The target is an HTH iclR-type domain-containing protein.

Target sequence: MTACHRNTQLSVQIRQILETVPESALPMTYQQLAEALALEPPRTIQRVALTLEELMREDAEQGRPFIAALVVSRQGEGLPAMGFFDLAVELERFPSDPAQYAEAYLAEFRQAMAQRG

Starting binder sequence: GLSKEEERLFYYFKKFLRAMDEQDYKKARKALKKANEISGMPFMEMSLSDAELFAFDFVQRAEKKLAQ

The predicted pose of the binder on its target:
């Protein structure tokens, strides 16, 4: 309840990285982002994933493209982790049918890239 | 509720995540071996960071199902 308006130190750092890296460095993986932040164990990947979810809620509140769309899982077909899609559907920004996720994601990625300038 | 397979995977993915928190990577790999045997998915071939992301997503979804 109270977390949707909170900006953590990590969320500010992640947004700054994703807004400033060269276009050729995007998308980044969760591991690459954790390394760029110099995060130390434990729970480095989990902390990145949860913080990206905080950013998604902020972006949704502001009517902005999800900056988290710029971060992808190494294991997928160049897509974000499933938690991204779960939250995007919960926020009513993506269709609930998983067959449409890749198309919705590509549109979101393009908008997030354009938002950077 | 969780299916029987989901329940077993939930148990071992939680063990895996706790082992990662302790930086006990031998125990973490052992838990992934069990998850691999249960599901048939190749968790033993994944890097620990990729496995951590997958396990975390799985555990989150399982916890939501249990919380109703």
């Amino acid at each position: 309840m109270t977390a949707c308006h909170r900006n953590t130190q990590l969320s500010v750092q992640i947004r700054q990285i994703l807004e400033t890296v060269p276009e050729s460095a995007l998308p980044m993986t969760y591991q690459q982002l954790a390394e760029a932040l110099a995060l130390e164990p434990p729970r480095t990947i989990q902390r990145v994933a949860l913080t990206l979810e905080e950013l998604m809620r902020e972006d949704a509140e502001q009517g902005r493209p999800f900056i988290a769309a710029l971060v992808v899982s190494r294991q997928g077909e160049g897509l974000p982790a499933m938690g991204f899609f779960d939250l995007a559907v919960e926020l009513e920004r993506f269709p609930s049918d998983p067959a449409q996720y890749a198309e919705a994601y590509l549109a979101e990625f393009r908008q997030a890239m354009a938002q950077r300038g | 509720g969780l299916s029987k397979e989901e329940e077993r995977l939930f148990y071992y993915f939680k063990k895996f995540l706790r082992a990662m928190d302790e930086q006990d990577y031998k125990k973490a790999r052992k838990a992934l071996k069990k998850a691999n045997e249960i599901s048939g998915m190749p968790f033993m071939e994944m890097s620990l960071s990729d496995a951590e992301l997958f396990a975390f997503d799985f555990v989150q979804r399982a916890e939501k199902k249990l919380a109703q």

All structures and outcomes here are computed, not measured at the bench.

## Mutant 1: L53F

The binder's L53, in helix 3, nestles against the target's Y30, I45, S73 and A81. Would an L53F mutant outcompete our baseline, the starting design?

No, it is predicted to lose by a wide margin. The mutant finds no reliable placement on the target, so we have no new contacts to inspect. Phenylalanine is hydrophobic too, but its rigid ring is probably too bulky for the space leucine fills. We keep leucine.

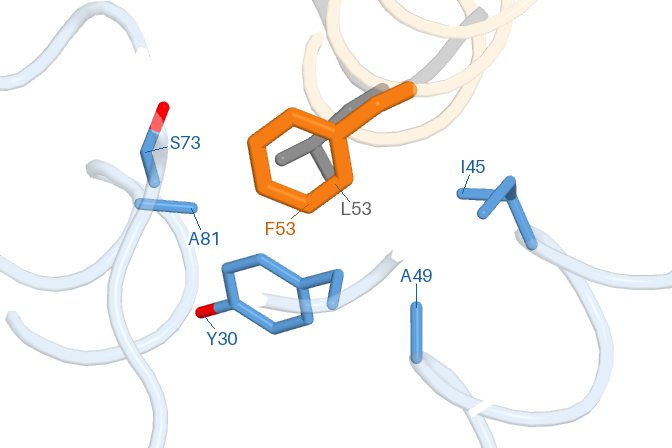
L53F beside target Y30, I45, A49, S73 and A81, with the old side chain gray, the new one orange and target residues blue. Here and below, any dashes link polar atoms that lie close in one sampled model; only those that persist from model to model count as bonds in the text.

## Mutant 2: Y25L

In the binder's helix 2, Y25 only grazes the target's P41. Does Y25L make the binder stickier?

No, it is predicted to be about equally sticky. Leucine makes no lasting contact. Elsewhere, binder D50 loses its packing against target R74 and its hydrogen bond to target Q75, and binder L53 leaves target S73. Position 25 seems peripheral, and the baseline stays.

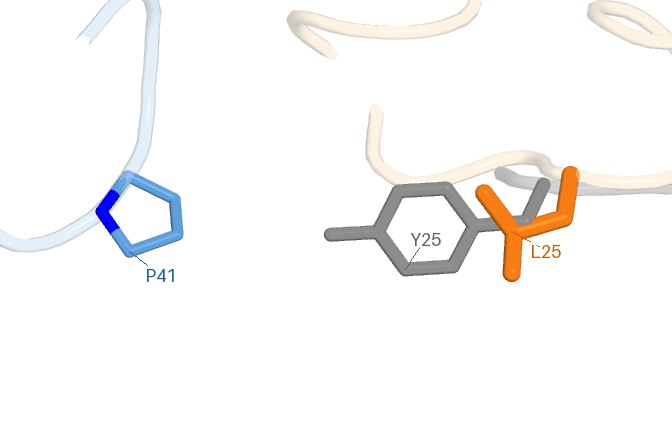
Y25L near the target's P41.

## Mutant 3: F10L and S47D

Neither F10, in the binder's helix 1, nor S47, in one of its loops, is in steady contact with the target. Do F10L and S47D together give a better binder?

Yes, this is predicted to be the better binder. L10 stays out of the interface, while D47 forms a salt bridge with target R74; the bridge from binder R61 to target D86 is lost. Placing an acid beside an arginine is a plausible source of the gain, but the substitutions arrive together, so we cannot credit either alone. Both enter the baseline.

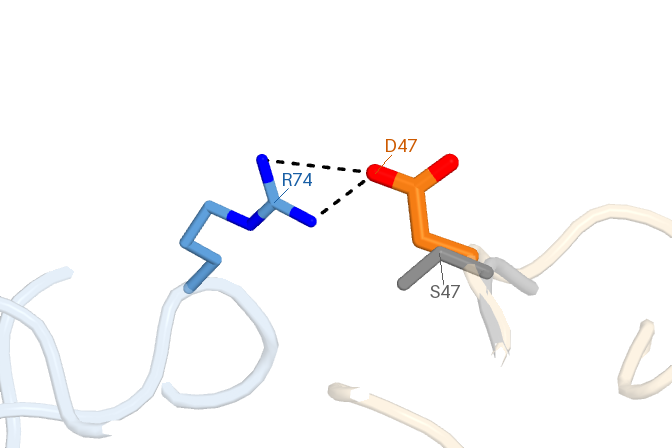
S47D beside the target's R74.

## Mutant 4: D57L

The binder's D57, in helix 3, hydrogen-bonds to the backbone of target M82. Would binding be better or worse after D57L?

Worse, according to the prediction. Leucine merely brushes target A81 and G83, and the return of the salt bridge between binder R61 and target D86 does not compensate. The substitution apparently gives up a hydrogen bond and gets too little packing in exchange. We leave it behind.

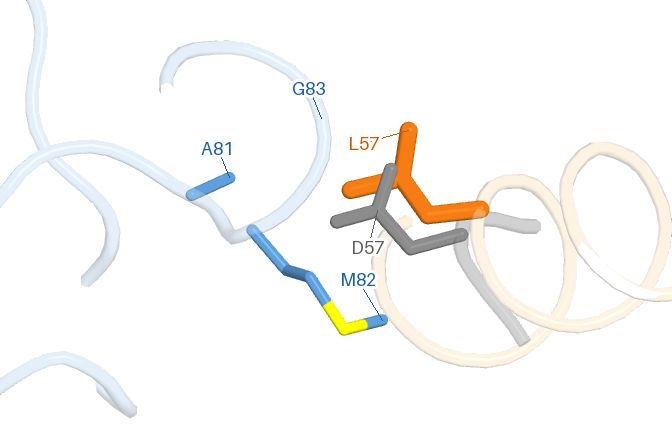
D57L with the target's A81, M82 and G83.

## Mutant 5: K64R

Farther along helix 3, the binder's K64 just reaches target E90. Would K64R outcompete the baseline?

Plausibly not; the two are predicted to be evenly matched. Arginine makes glancing contact with target D86 instead, and binder R61 regains its salt bridge to that residue. Exchanging one positive side chain for another at the rim probably changes little, and lysine stays.

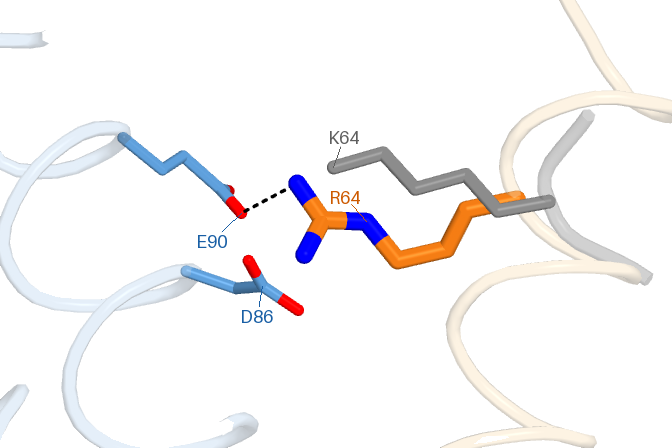
K64R near the target's D86 and E90.

## Mutant 6: L53F

The baseline now carries F10L and S47D, and its L53 still rests against target Y30, I45, S73 and A81. In this setting, does L53F make the binder stickier?

No, it is predicted to be far less sticky, and again no dependable complex emerges. The same result in two backgrounds strengthens the inference that this site selects for shape as well as hydrophobicity. Leucine remains.

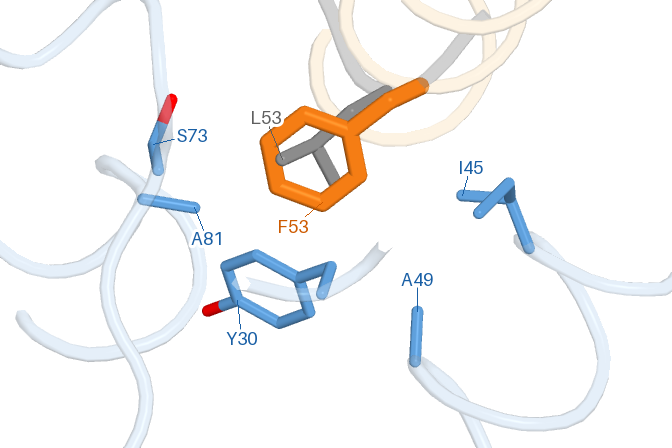
L53F among the target's Y30, I45, A49, S73 and A81.

## Mutant 7: D21G

In helix 1, the binder's D21 lies against target R43 and forms a salt bridge with it. Is the D21G version a better binder?

No, the prediction puts them on par. Glycine only skims target P42 and R43. Meanwhile, binder E52 gains a hydrogen bond to the backbone of target Q46, and binder R61 pairs with target D86. These gains may offset the loss, or the original bridge may be worth little, as is common for charges exposed to water. The baseline keeps D21.

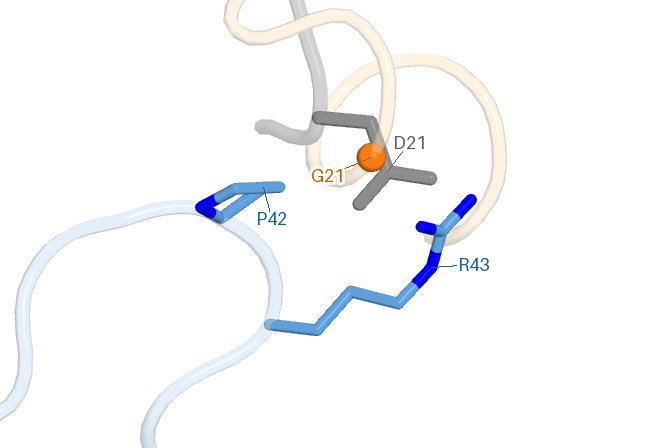
D21G beside the target's P42 and R43.

## Mutant 8: D57P

Return to the binder's D57 and its hydrogen bond to the backbone of target M82. Would binding be better or worse after D57P?

Far worse, by prediction, with no trustworthy bound arrangement. Proline cannot make that bond, and it also lacks the backbone NH that a helix needs for its own hydrogen bonding. It probably distorts helix 3, which carries most of the interface. We discard it.

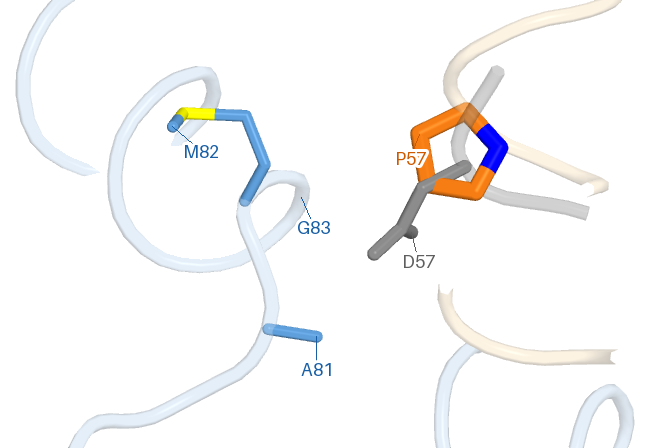
D57P with the target's A81, M82 and G83.

## Mutant 9: D57Y

Stay with binder D57, still bonded to the backbone of target M82. Would a D57Y mutant outcompete the baseline?

Yes, it is predicted to win. Tyrosine lies against target A49, E53, A81, M82 and G83, and hydrogen-bonds to E53. Binder R61 recovers its salt bridge with target D86, although binder E52 slips off target I45.

Compare this with leucine at the same position. Both give up aspartate's hydrogen bond, but tyrosine seems to repay the loss, with a broad ring for packing and a hydroxyl that reaches a new partner. D57Y joins the baseline.

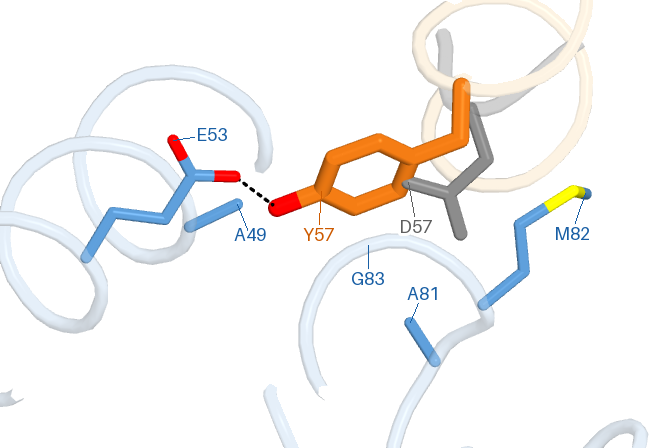
D57Y among the target's A49, E53, A81, M82 and G83.

## Mutant 10: M20L and K64F

The binder's M20, in helix 1, lightly touches target P42, and its K64, in helix 3, does the same to target E90. Do M20L and K64F make it stickier?

No, we expect it to be about as sticky as before. Neither new side chain holds on to the target. Binder E52 regains target I45, while binder S49 and D50 lose contacts around target R74 and Q75. Hydrophobic groups presumably add little when they have nothing to rest against. Neither substitution is kept.

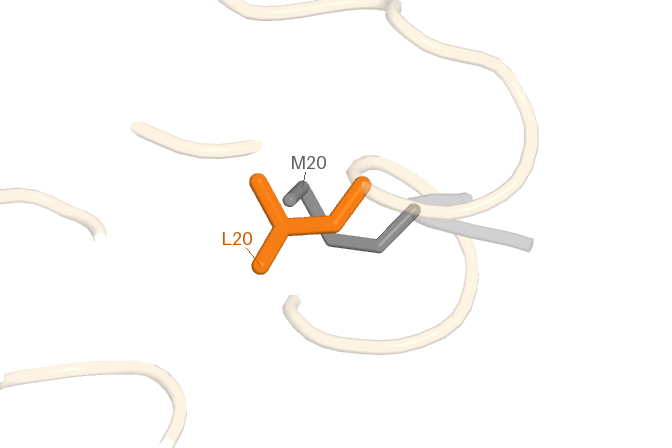
M20L, with no target residue near enough to be drawn.

## Mutant 11: Q60R

The binder's Q60, about a helical turn beyond Y57, makes only faint contact with target E53. Is the Q60R version a better binder than the baseline?

Yes, the prediction favors it. Arginine forms a salt bridge with target E53. Binder Y57 no longer packs against that glutamate, and binder E52 takes over from binder S49 against target I45. The long, positive side chain likely turns a near miss into a useful charge pair. Q60R is carried forward.

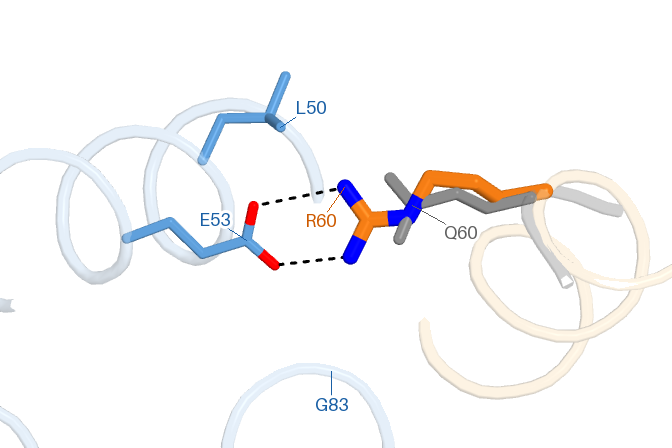
Q60R with the target's L50, E53 and G83.

## Mutant 12: S49D

Early in helix 3, the binder's S49 sits against target Q31 and hydrogen-bonds to both Q31 and R74 of the target. Would S49D outcompete the baseline?

Plausibly not; as modelled, they look evenly matched. Aspartate loses those hydrogen bonds and leans on target I45, which binder E52 now leaves. You might expect a salt bridge with target R74, but none appears. The contacts do not explain why the lost bonds cost so little. Serine stays.

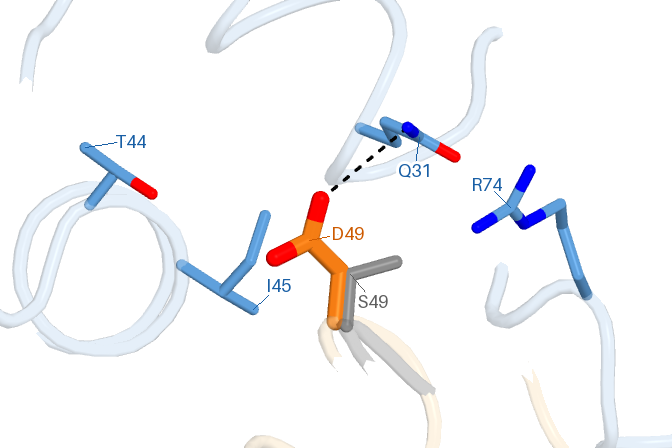
S49D near the target's Q31, T44, I45 and R74.

## Mutant 13: Q23M and R60H

The binder's loop residue Q23 rests on target P41, and its R60 pairs with target E53. Do Q23M and R60H make it stickier?

No, it is predicted to be less sticky. Methionine keeps the contact with P41, but histidine finds no steady partner. Some packing returns, between binder S49 and target I45 and between binder Y57 and target E53. The missing salt bridge is the likelier cause, since histidine is shorter than arginine and mostly neutral, though we cannot separate the two substitutions. Both are dropped.

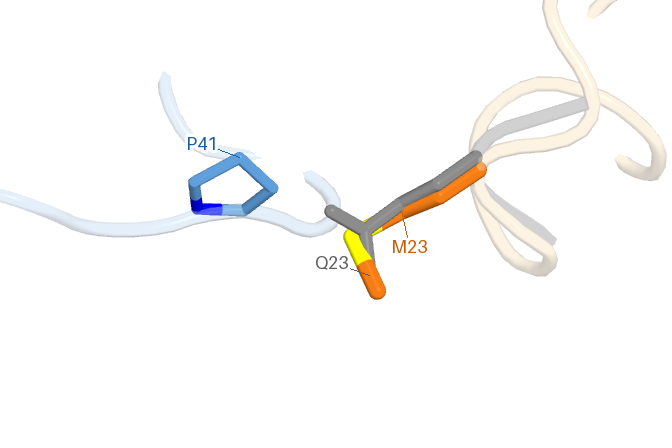
Q23M beside the target's P41.

## Mutant 14: R60E

Now change only binder R60, the salt-bridge partner of target E53. Would binding be better or worse after R60E?

Worse, as computed. The new glutamate puts a negative charge close to the negative E53, so attraction probably becomes repulsion. Binder S49 regains contact with target I45, but that is not enough. The baseline keeps arginine.

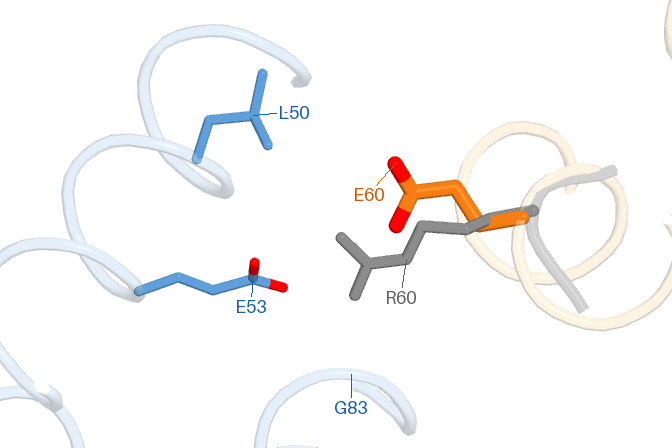
R60E with the target's L50, E53 and G83.

## Mutant 15: F56G and R60K

In the middle of helix 3, the binder's F56 presses against target Q46 and L50, a turn away from where its R60 meets target E53. Do F56G and R60K together give a better binder?

No, they give a far poorer one in the prediction, with no convincing placement on the target. Lysine preserves the positive charge, whereas glycine removes a whole aromatic ring and tends to loosen a helix. That makes F56G the stronger suspect, although neither substitution is tested alone. We keep neither.

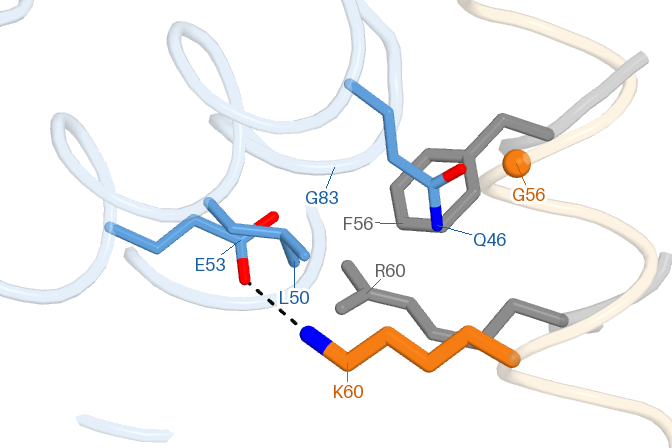
F56G and R60K near the target's Q46, L50, E53 and G83.

## Mutant 16: D50S

The binder's D50, in helix 3, lies against target R74 and Q75, with a salt bridge to the first and a hydrogen bond to the second. Would D50S outcompete the baseline?

Plausibly not; the predicted contest is about even. Serine hardly reaches either residue, and binder S49 loses its hydrogen bond to R74 as well. Perhaps water readily replaces these polar contacts, or binder D47 supplies enough negative charge nearby. The baseline is unchanged.

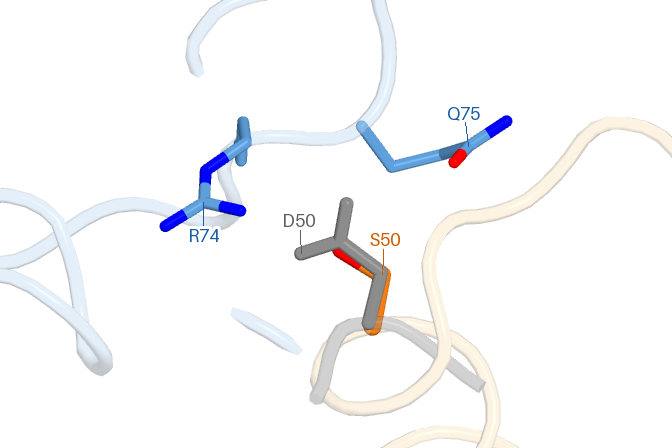
D50S beside the target's R74 and Q75.

## Mutant 17: D47P

In the loop before helix 3, the binder's D47 forms its own salt bridge with target R74. Does D47P make the binder stickier?

No, it is modelled as about equally sticky. Proline has no steady target contact, and binder S49 and D50 also let go of R74, while S49 picks up target I45. A loop probably accommodates proline more easily than a helix does. The contacts with R74 seem dispensable in this baseline, another reason for caution in crediting S47D with the earlier gain. We keep aspartate.

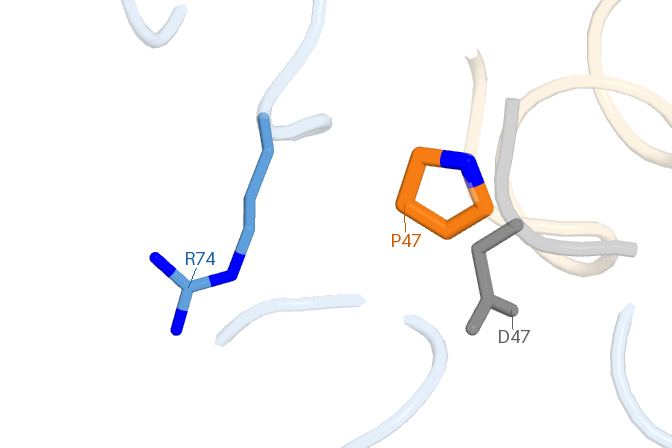
D47P near the target's R74.

## What does this target want?

The best design is mutant 11, which carries F10L, S47D, D57Y and Q60R. It is predicted to bind far better than the starting design, and its interface is modelled with confidence.

Final binder sequence: GLSKEEERLLYYFKKFLRAMDEQDYKKARKALKKANEISGMPFMEMDLSDAELFAFYFVRRAEKKLAQ

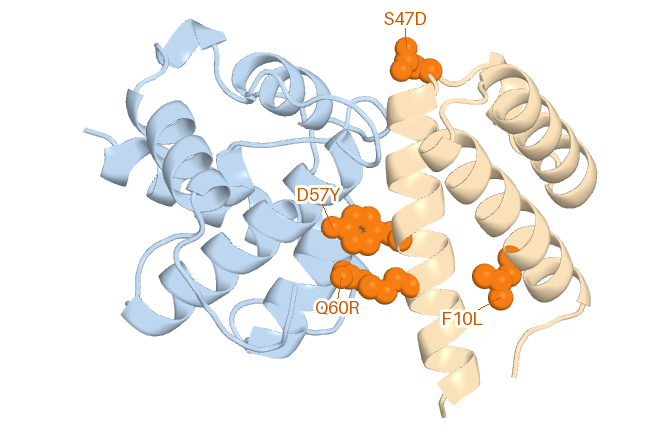
The whole final complex, with the target pale blue, the binder pale orange and the side chains that differ from the start as orange spheres.

The predictions favor an intact helix 3 with a hydrophobic center. At binder position 53 they favor leucine, fitted against target Y30, I45 and A81. At 56, phenylalanine covers target Q46 and L50 and looks worth keeping, although the evidence comes from a paired substitution. At 57 they favor tyrosine, which packs against target A49, A81 and G83 while hydrogen-bonding to target E53. At 60 they favor arginine, whose positive charge reaches that same glutamate.

The surrounding positions look more forgiving. The substitutions tried at binder positions 20, 21, 25, 49, 50 and 64, along with D47P, leave predicted binding about the same, even when a salt bridge to target R43 or R74 disappears.

What the predictions advise against is a bulky ring at binder position 53, leucine or proline at 57, a negative charge at 60 and, less certainly, histidine at 60 or glycine at 56.